# Changing a Binder Residue by Residue: A Cupin 2 Domain Protein as Target

The target is a Cupin 2 conserved barrel domain-containing protein from the Parcubacteria group.

Target sequence: MKVSACVGTTVSRLAPVEGLQCLRVEVAPHGEIPLHRHDCAATMIVIAGTARKLLASGRPGRMVRAGEVVVKQPRELHGFVDIGPEGFKFISLSSGEGIVKGESTWDIEFA

Starting binder sequence: MTMKLKYITENGKVYEIEADSYEEIMRKVLKIEGKNPDDYELIERGYDEDRRAIFFAVRKKGTDEVTFYRVYLI

Computed backbone of the complex, before any changes:
């Protein structure tokens, strides 16, 4: 697993919300989050910018922008490319032990 | 021993850097991004042979903020 496969990506752990792990994720304009998956279900709330969501095939899919909510099932492959000029920022709420385990390690499975 | 590397910044500028260690790579990349390397600690590092890329992650000291970077072998 290549935990550091993300580029230009900053992850901050916020206070949990009702037992859900809460992360703020910021992706710079020339960054990316490659195709990956994790065991937990997660809901992302886009708060700024744009990105193209990858399909499970790894092919770029639809554009996602501020105000949208993206729900991901356990182990669903996903990722984000073609980050807009304002970057791409979102809040992630995840179940169980979450996406980040231990001290700030992004412990997820990249394809 | 000296690695020649390409770094693409957050705003898309391309820099060539030379370094002999992960620590030196980290410090140069952080300086390019306008950050003080002494405020950060290296928490992950490795090499992706398929992409010919060195990757690393830093944590801003005293926080839960982690940033992921990648540089490419030239």
């Amino acid at each position: 697993m290549k935990v550091s496969a993300c580029v230009g990506t900053t992850v901050s752990r916020l206070a949990p919300v009702e037992g859900l792990q809460c992360l703020r994720v910021e992706v710079a304009p020339h960054g990316e989050i490659p195709l990956h998956r994790h065991d937990c279900a997660a809901t992302m709330i886009v708060i700024a910018g744009t990105a193209r969501k990858l399909l499970a095939s790894g092919r770029p899919g639809r554009m996602v922008r501020a105000g949208e909510v993206v729900v991901k099932q356990p182990r669903e492959l996903h990722g984000f490319v073609d980050i807009g000029p304002e970057g791409f920022k979102f809040i992630s709420l995840s179940s169980g032990e979450g996406i980040v385990k231990g001290e700030s390690t992004w412990d997820i499975e990249f394809a | 021993m000296t690695m020649k590397l390409k770094y693409i910044t957050e705003n898309g500028k391309v820099y060539e850097i030379e370094a002999d260690s992960y620590e030196e790579i980290m410090r140069k990349v952080l300086k390019i991004e306008g950050k003080n390397p002494d405020d950060y600690e290296l928490i992950e590092r490795g090499y992706d042979e398929d992409r010919r890329a060195i990757f690393f992650a830093v944590r801003k000291k005293g926080t839960d903020e982690v940033t992921f970077y990648r540089v490419y072998l030239i």

All structures and binding effects described here were computed by predictive models; none was measured in a laboratory.

## Trial 1: Asp48Glu and Phe68Thr

We begin on two of the binder's strands. Asp48, on strand 3, had no steady contact with the target. Phe68, on strand 5, lay against the target's Ser4, Cys6, Thr9 and Trp106, while its backbone hydrogen-bonded with the backbones of Gly8 and Thr9. The variant made Asp48 one carbon longer and exchanged the aromatic ring of Phe68 for a small, polar threonine.

The variant ranked lower than the starting design, which therefore remained the best design so far. The model gave no trustworthy placement for either new side chain. A likely reason is the lost ring, since threonine offers much less nonpolar surface to Cys6 and Trp106, but the two replacements were not tested apart.

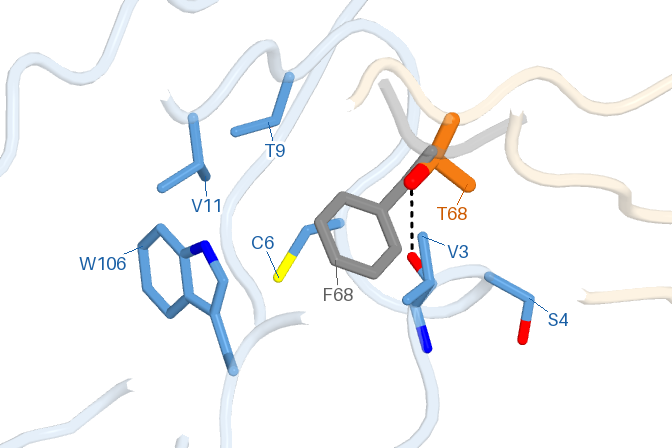
Close-up of Phe68Thr, with the old side chain in gray, the new one in orange and the target's Val3, Ser4, Cys6, Thr9, Val11 and Trp106 in blue. Only one of the repeated predictions is pictured each time, with dashes for its possible hydrogen bonds; the text goes by what most predictions agree on, which may be fewer bonds.

## Trial 2: Asp64Glu and Arg70Trp

The next variant also started from the original design. Asp64, in a loop, rested against the target's Arg13. Arg70, on strand 5, did several jobs: its side chain hydrogen-bonded to the backbone of Ala5, lay against Val7 and formed a salt bridge with Glu32. Asp64Glu kept the negative charge on a longer side chain, while Arg70Trp put a bulky aromatic in place of a positive charge.

Computed binding went down sharply, and the best design so far did not change. No reliable new contacts could be read from the model. Tryptophan cannot form a salt bridge with Glu32, which probably contributed, though the share owed to Asp64Glu is unknown.

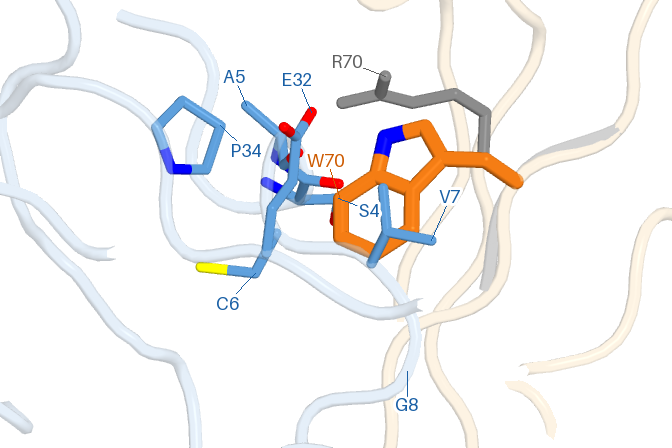
Close-up of Arg70Trp, laid onto the earlier design's pose, with the target's Ser4, Ala5, Cys6, Val7, Gly8, Glu32 and Pro34.

## Trial 3: Phe68His and Arg70Tyr

Here two strand 5 positions came back together, again on the starting design. Phe68 still covered Ser4, Cys6, Thr9 and Trp106 of the target, and Arg70 still reached Ala5, Val7 and Glu32. Phe68His kept a ring but made it smaller and more polar. Arg70Tyr kept some hydrogen-bonding ability but gave up the positive charge.

The pair was predicted to be very harmful, so the starting design stayed in front. Neither new residue had a dependable position in the model. The loss of charge opposite Glu32 is again a plausible cause, and the more polar ring at 68 may have added to it; the pairing hides which mattered more.

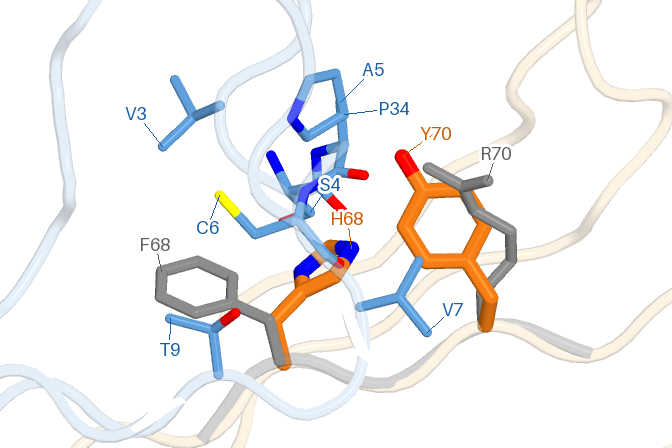
Close-up of Phe68His and Arg70Tyr, laid onto the earlier design's pose, with the target's Val3, Ser4, Ala5, Cys6, Val7, Thr9 and Pro34.

## Trial 4: Thr9Asp and Gly12Ala

Now to strands 1 and 2, at the edge of the interface. Thr9 and Gly12 each made only slight contact with the target's His30. Thr9Asp brought in a negative charge, and Gly12Ala added a methyl group where there had been no side chain.

The variant came out far behind in the prediction, and the best design so far was kept. The model did not settle on a believable interface. The earlier contacts were too faint to explain so large a drop. One possibility is that alanine restricted a backbone position where glycine had been more flexible, but this pair cannot show it.

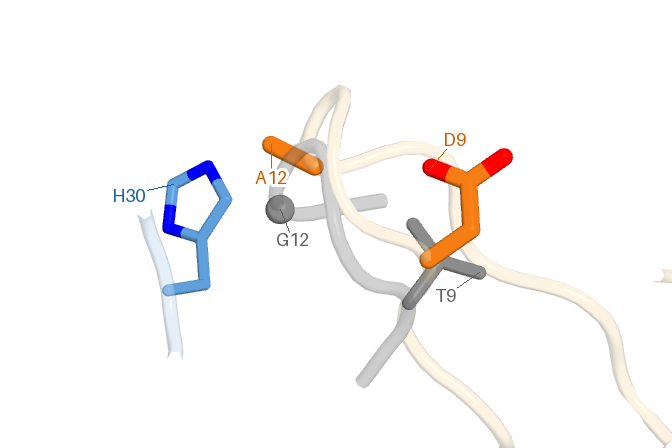
Close-up of Thr9Asp and Gly12Ala, with the target's His30.

## Trial 5: Glu10Ser and Phe55Asn

The starting design was still the parent. In a binder loop, Glu10 lay against the target's Ala28, and its backbone hydrogen-bonded with that of His30. Phe55, on strand 4, sat against Ser4. The variant swapped the charged Glu10 for a small serine and the aromatic Phe55 for a polar asparagine.

The modelled interface improved, and this variant became the best design so far, carrying both replacements forward. Ser10 touched Ala28, Pro29 and His30 only lightly, and the backbone hydrogen bond was no longer seen. Asn55 kept the contact with Ser4. A polar side chain may suit that serine better than a phenyl ring does, but the gain belongs to the pair.

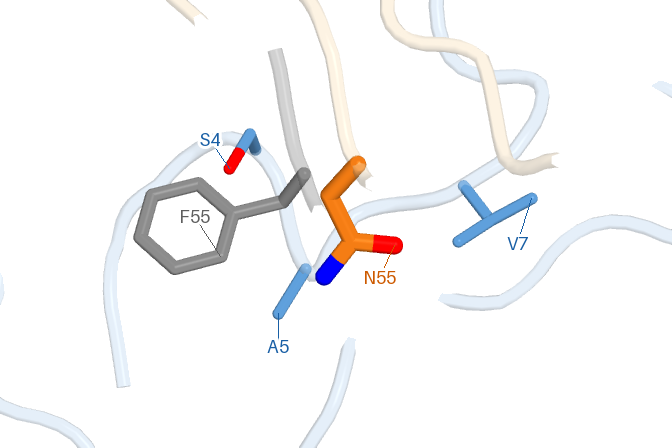
Close-up of Phe55Asn, with the target's Ser4, Ala5 and Val7.

## Trial 6: Thr9Asn

Position 9 returned, this time alone and on the improved parent. Thr9 still made only a glancing contact with His30 of the target. Asparagine is somewhat larger than threonine and, unlike the aspartate tried earlier, carries no charge.

This single replacement was predicted to be helpful, and Asn9 joined Ser10 and Asn55 in the best design so far. The new side chain came near Pro29 as well as His30, but both contacts were slight. They do not really account for the gain.

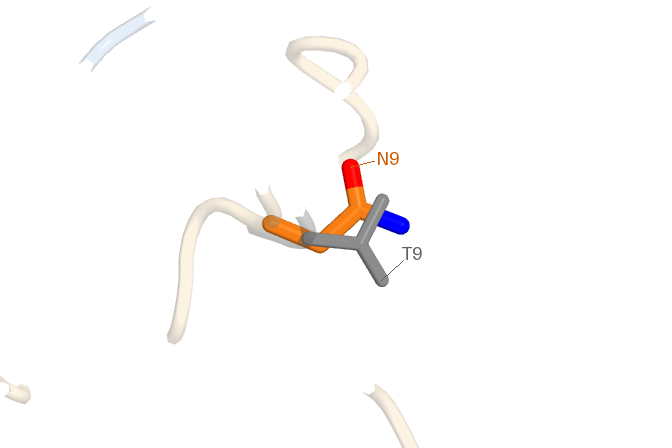
Close-up of Thr9Asn, where no target residue is close enough to be drawn.

## Trial 7: Gly46Glu

Another single replacement followed, on strand 3. Gly46 made a faint contact with the target's Val3. Glutamate added a long, negatively charged side chain in a neighborhood that includes the target's Lys2.

The modelled interface deteriorated, and the parent was retained. Glu46 did settle against Lys2, a partner of opposite charge. Elsewhere, however, Glu44 lost its contact with Val3, and Arg70 lost both its hydrogen bond to the backbone of Ala5 and its salt bridge with Glu32. The new contact probably failed to repay those losses.

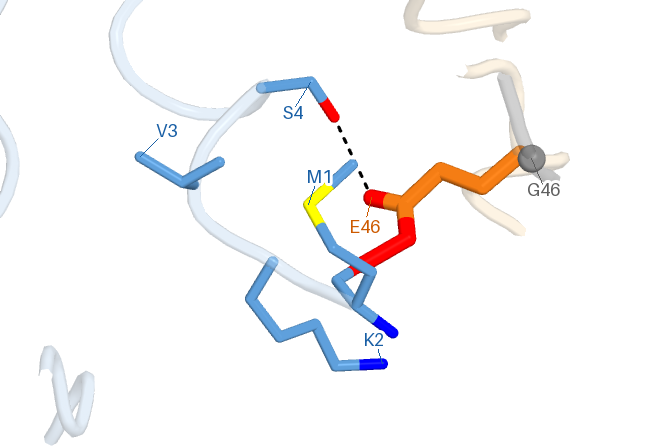
Close-up of Gly46Glu, with the target's Met1, Lys2, Val3 and Ser4.

## Trial 8: Asn9Ala and Tyr69Asp

The parent now carried Asn9, Ser10 and Asn55. Asn9 touched Pro29 and His30 of the target lightly, and Tyr69, on strand 5, made a similarly weak contact with Cys6. Asn9Ala trimmed the side chain to a methyl group. Tyr69Asp replaced a large aromatic with a short, negatively charged residue.

Computed binding went up, and both replacements were kept in the new best design so far. Asp69 hydrogen-bonded to the backbone of Gly8 and to His30, and also lay against His30. Tyr7 gained a hydrogen bond to His30, while Thr67 lost a packing contact with Thr10. Ala9 kept only a slight touch on His30. Aspartate's charge and hydrogen-bonding ability suit a histidine, so Tyr69Asp is the likelier source of the gain, though it was not tested alone.

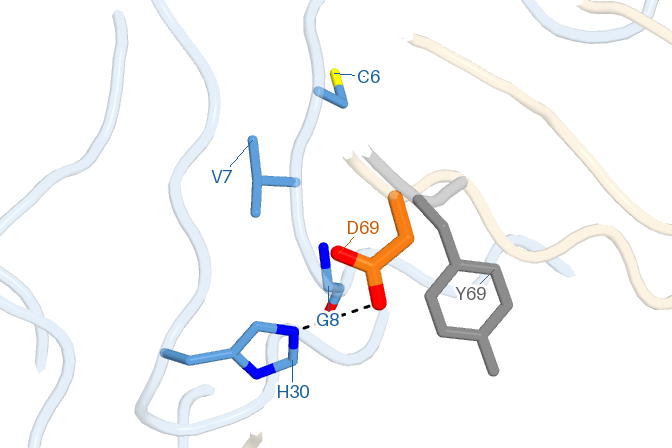
Close-up of Tyr69Asp, with the target's Cys6, Val7, Gly8 and His30.

## Trial 9: Arg51Ile and Asp69Asn

How much did the charge at 69 matter? Asp69Asn kept nearly the same size but removed it. At the same time, Arg51Ile replaced a positively charged loop residue that had lightly touched the target's Ala5 and Pro34. Asp69 itself was bonded to the backbone of Gly8 and to His30.

The variant ranked lower, so Asp69 and Arg51 stayed. Asn69 made only weak contacts with Cys6, Val7 and Gly8, and Ile51 had no steady contact. Tyr7's hydrogen bond to His30 and Arg70's salt bridge with Glu32 disappeared too. The result fits a useful negative charge beside His30, but Arg51Ile may share the blame.

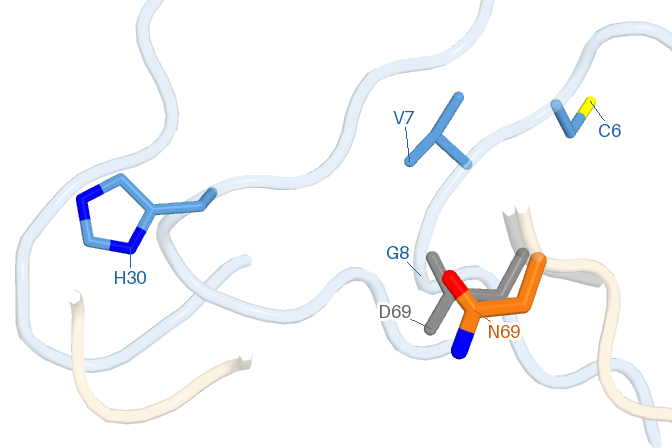
Close-up of Asp69Asn, with the target's Cys6, Val7, Gly8 and His30.

## Trial 10: Phe56Ile and Val66Glu

Phe56, on strand 4, made a slight contact with the target's Val3. Val66, on strand 5, was more engaged: its backbone hydrogen-bonded with that of Val11, and it lay against Thr105. The variant gave position 56 a smaller nonpolar side chain and position 66 a long, charged one.

The prediction turned strongly against this pair, and the best design so far was unchanged. The model offered no usable picture of the new contacts. A charge where a compact nonpolar residue had sat is a reasonable suspect, although Phe56Ile cannot be cleared.

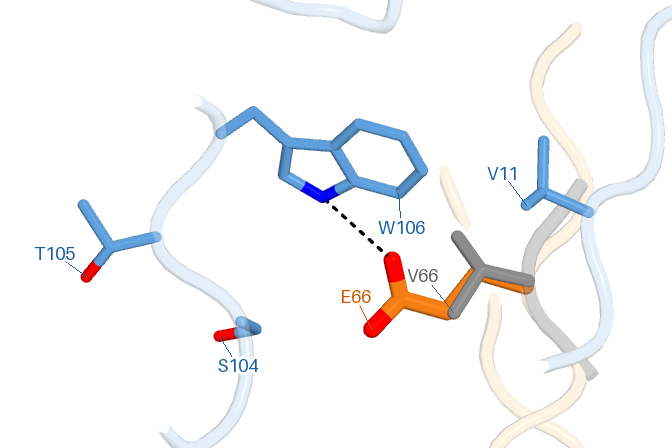
Close-up of Val66Glu, with the target's Val11, Ser104, Thr105 and Trp106.

## Trial 11: Glu33Leu and Asp64Lys

Glu33, on the binder's helix, only brushed the target's His30. Asp64 rested against Arg13. Glu33Leu exchanged charge for a nonpolar side chain, and Asp64Lys reversed the charge facing that arginine.

The variant was predicted to be severely harmful, and neither replacement was retained. Once more, the new side chains could not be placed with confidence. Lysine and Arg13 are both positively charged and would tend to repel, which may explain part of the fall.

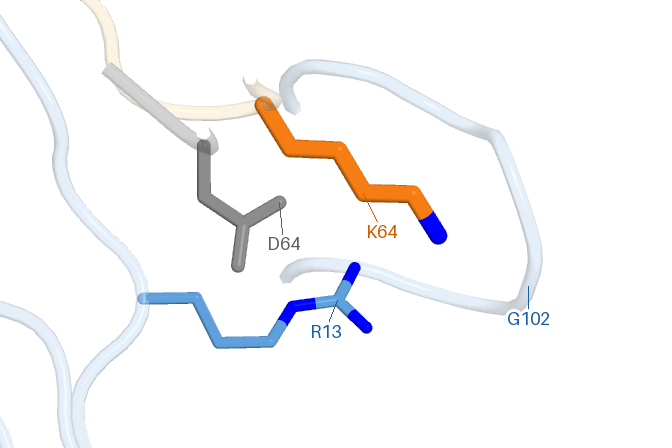
Close-up of Asp64Lys, laid onto the earlier design's pose, with the target's Arg13 and Gly102.

## Trial 12: Glu33Ala and Val66Ala

Both positions had been visited before, with other partners. Glu33 still had only its faint contact with His30, and Val66 still paired with the backbone of Val11 and lay against Thr105. This time each became alanine, which is small and nonpolar.

The modelled interface deteriorated badly, leaving the parent in place. No new contact could be trusted. Alanine keeps valine's nonpolar character but fills less space, so lost bulk at 66 is one possible reason; the contribution of Glu33Ala remains open.

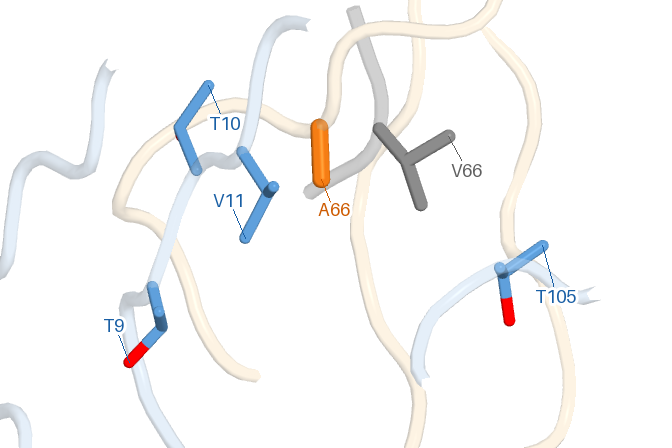
Close-up of Val66Ala, laid onto the earlier design's pose, with the target's Thr9, Thr10, Val11 and Thr105.

## Trial 13: Asn55Ser

Position 55 now changed by itself. Asn55 made light contacts with the target's Val3, Ser4 and Ala5. Serine is also polar, but shorter.

This replacement alone came out behind in the prediction, so asparagine was kept. Ser55 still touched Val3 and Ser4 but no longer reached Ala5. Its shorter side chain is the simplest explanation, though the lost contact was a weak one.

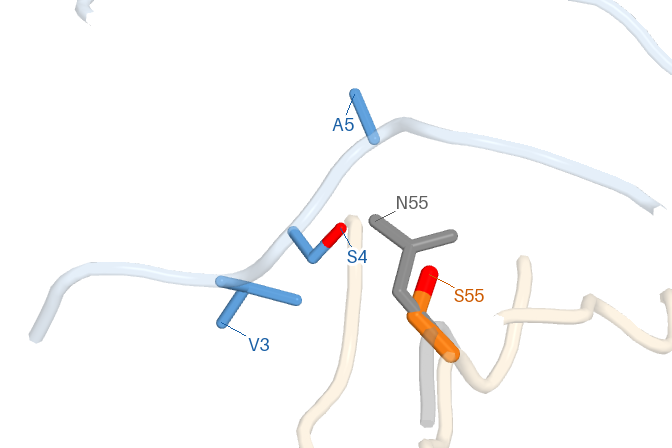
Close-up of Asn55Ser, with the target's Val3, Ser4 and Ala5.

## Trial 14: Glu44Arg and Glu65Lys

Two negative charges became positive in this variant. Glu44, on strand 3, hydrogen-bonded to the target's Thr105 and lay against it. Glu65, in a loop, sat against Thr10.

Computed binding went down, and both glutamates stayed. Arg44 formed a salt bridge with the target's Asp107 and contacted Val3 and Thr105, while Lys65 remained against Thr10. Yet Ile43 and Val66 lost their contacts with Thr105, and Asp69 lost its hydrogen bond to the backbone of Gly8. The new salt bridge apparently did not make up for these losses.

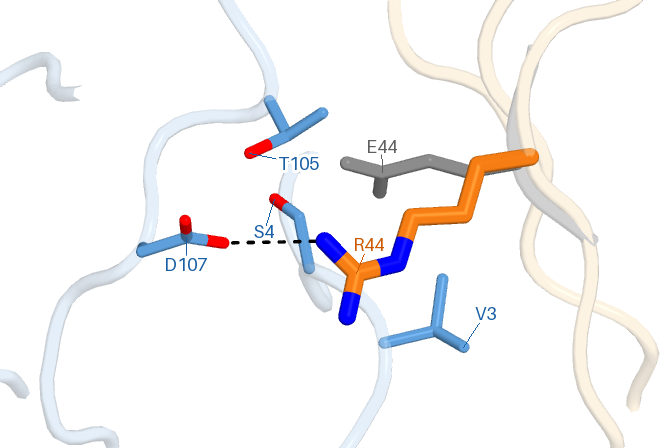
Close-up of Glu44Arg, with the target's Val3, Ser4, Thr105 and Asp107.

## Trial 15: Ser10Glu and Asn55Ser

This variant restored the original glutamate at 10 and again placed serine at 55. Ser10 had been making light contacts with the target's Ala28, Pro29 and His30, and Asn55 with Val3, Ser4 and Ala5.

It ranked far lower, and the parent stood. Glu10 lay against Ala28, while Ser55 kept only its light contacts with Val3 and Ser4. Two hydrogen bonds vanished: Tyr7 to His30, and Asp69 to the backbone of Gly8. Because Asn55Ser alone had a milder predicted cost, Glu10 probably added to the harm; a charged group gains little from alanine's methyl.

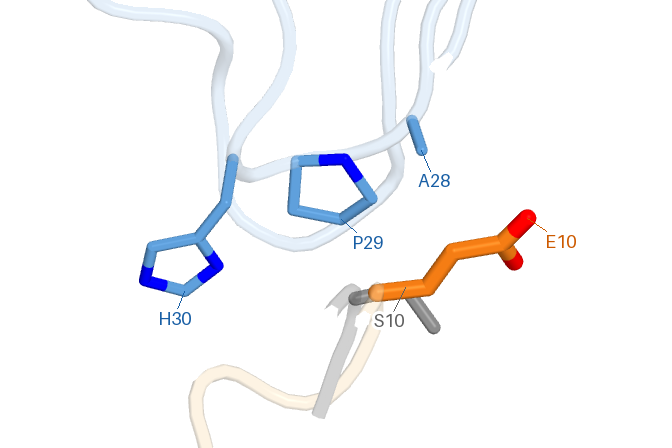
Close-up of Ser10Glu, with the target's Ala28, Pro29 and His30.

## Trial 16: Ala9Leu and Val66Thr

Ala9 had only a slight contact with the target's His30, whereas Val66 kept its backbone pairing with Val11 and its place against Thr105. Ala9Leu added nonpolar bulk on strand 1. Val66Thr kept a similar size but introduced a hydroxyl group.

The pair was predicted to be very harmful, and the best design so far held its place. The modelled arrangement was too uncertain to yield new contacts. The added polarity at 66 or the added bulk at 9 could be responsible, and nothing here separates them.

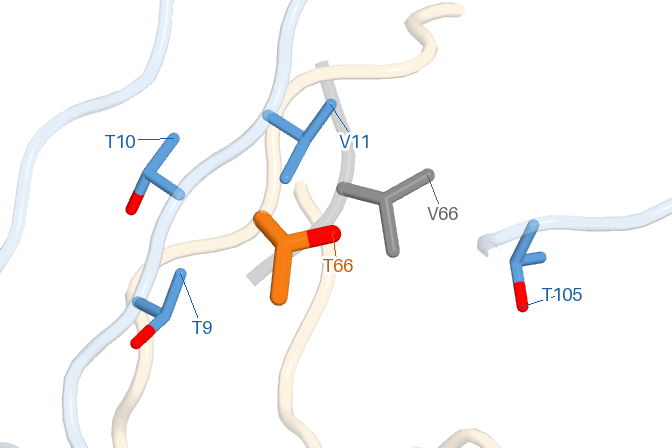
Close-up of Val66Thr, laid onto the earlier design's pose, with the target's Thr9, Thr10, Val11 and Thr105.

## Trial 17: Tyr7Asp and Thr67Tyr

Tyr7, on strand 1, hydrogen-bonded to the target's His30. Thr67, on strand 5, hydrogen-bonded to Thr10. The variant removed an aromatic residue from the first position and introduced one at the second.

The prediction was essentially level: the pair looked harmless but brought no advantage, so it was not adopted. Asp7 had no steady contact. Tyr67 lay against Gly8 and Thr9, while Asp69 lost its hydrogen bond to the backbone of Gly8. Gains and losses may simply have balanced.

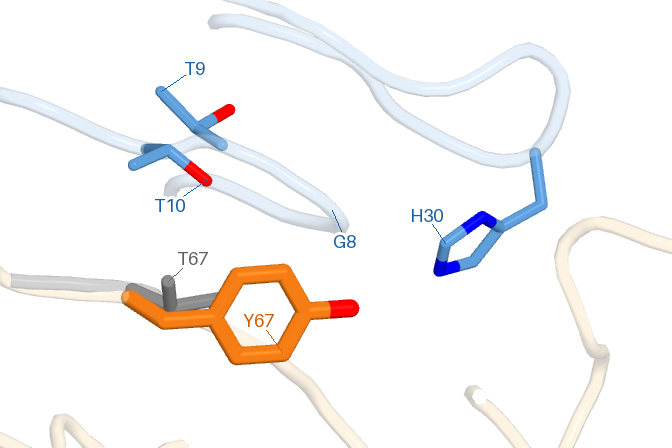
Close-up of Thr67Tyr, with the target's Gly8, Thr9, Thr10 and His30.

## The final design

The overall best was the variant from Trial 8. It differs from the starting design by Thr9Ala, Glu10Ser, Phe55Asn and Tyr69Asp, and its computed binding is far better.

Final binder sequence: MTMKLKYIASNGKVYEIEADSYEEIMRKVLKIEGKNPDDYELIERGYDEDRRAINFAVRKKGTDEVTFDRVYLI

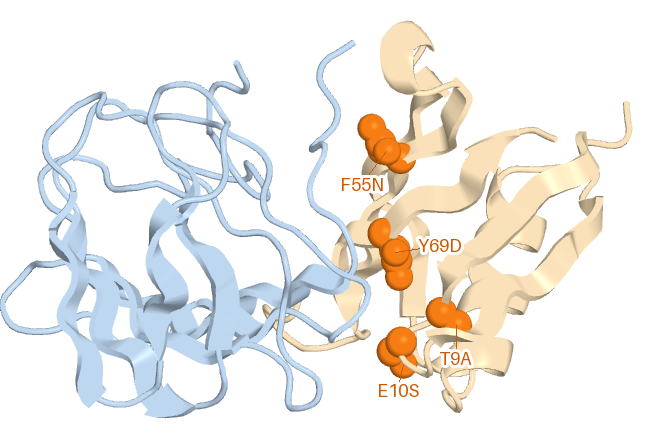
The whole final complex, with the target in pale blue, the binder in pale orange and the side chains that differ from the start as orange spheres.

## What this target wants from a binder

The predictions favor a binder whose strand 5 runs along the target's Ala5 to Val11 stretch. Position 68 favors phenylalanine, a nonpolar aromatic against Ser4, Cys6, Thr105 and Trp106; threonine and histidine both fell behind, though always with a partner. Position 70 favors arginine, which reaches the backbone of Ala5 and pairs with Glu32. Uncharged aromatics there accompanied large losses. Position 66 favors valine: glutamate, alanine and threonine all came in failing pairs, so charge, lost bulk and added polarity are all best avoided.

At position 69, a short, negative aspartate is favored beside His30 and Gly8, with the caution that neither change there was tested alone. Position 67 appears more tolerant.

Around this core, the predictions favor a negative residue at 64 near Arg13, preferably aspartate, and glutamates at 44 and 65 near Thr105 and Thr10. Asparagine is favored over serine at 55, and glycine over glutamate at 46, both from single replacements. Small residues look suitable at 9 and 10, where alanine and serine were kept.

The broader lesson is to judge a new contact by what it costs elsewhere. Glu46 met Lys2 and Arg44 met Asp107, yet both variants lost established contacts and ranked lower in the prediction.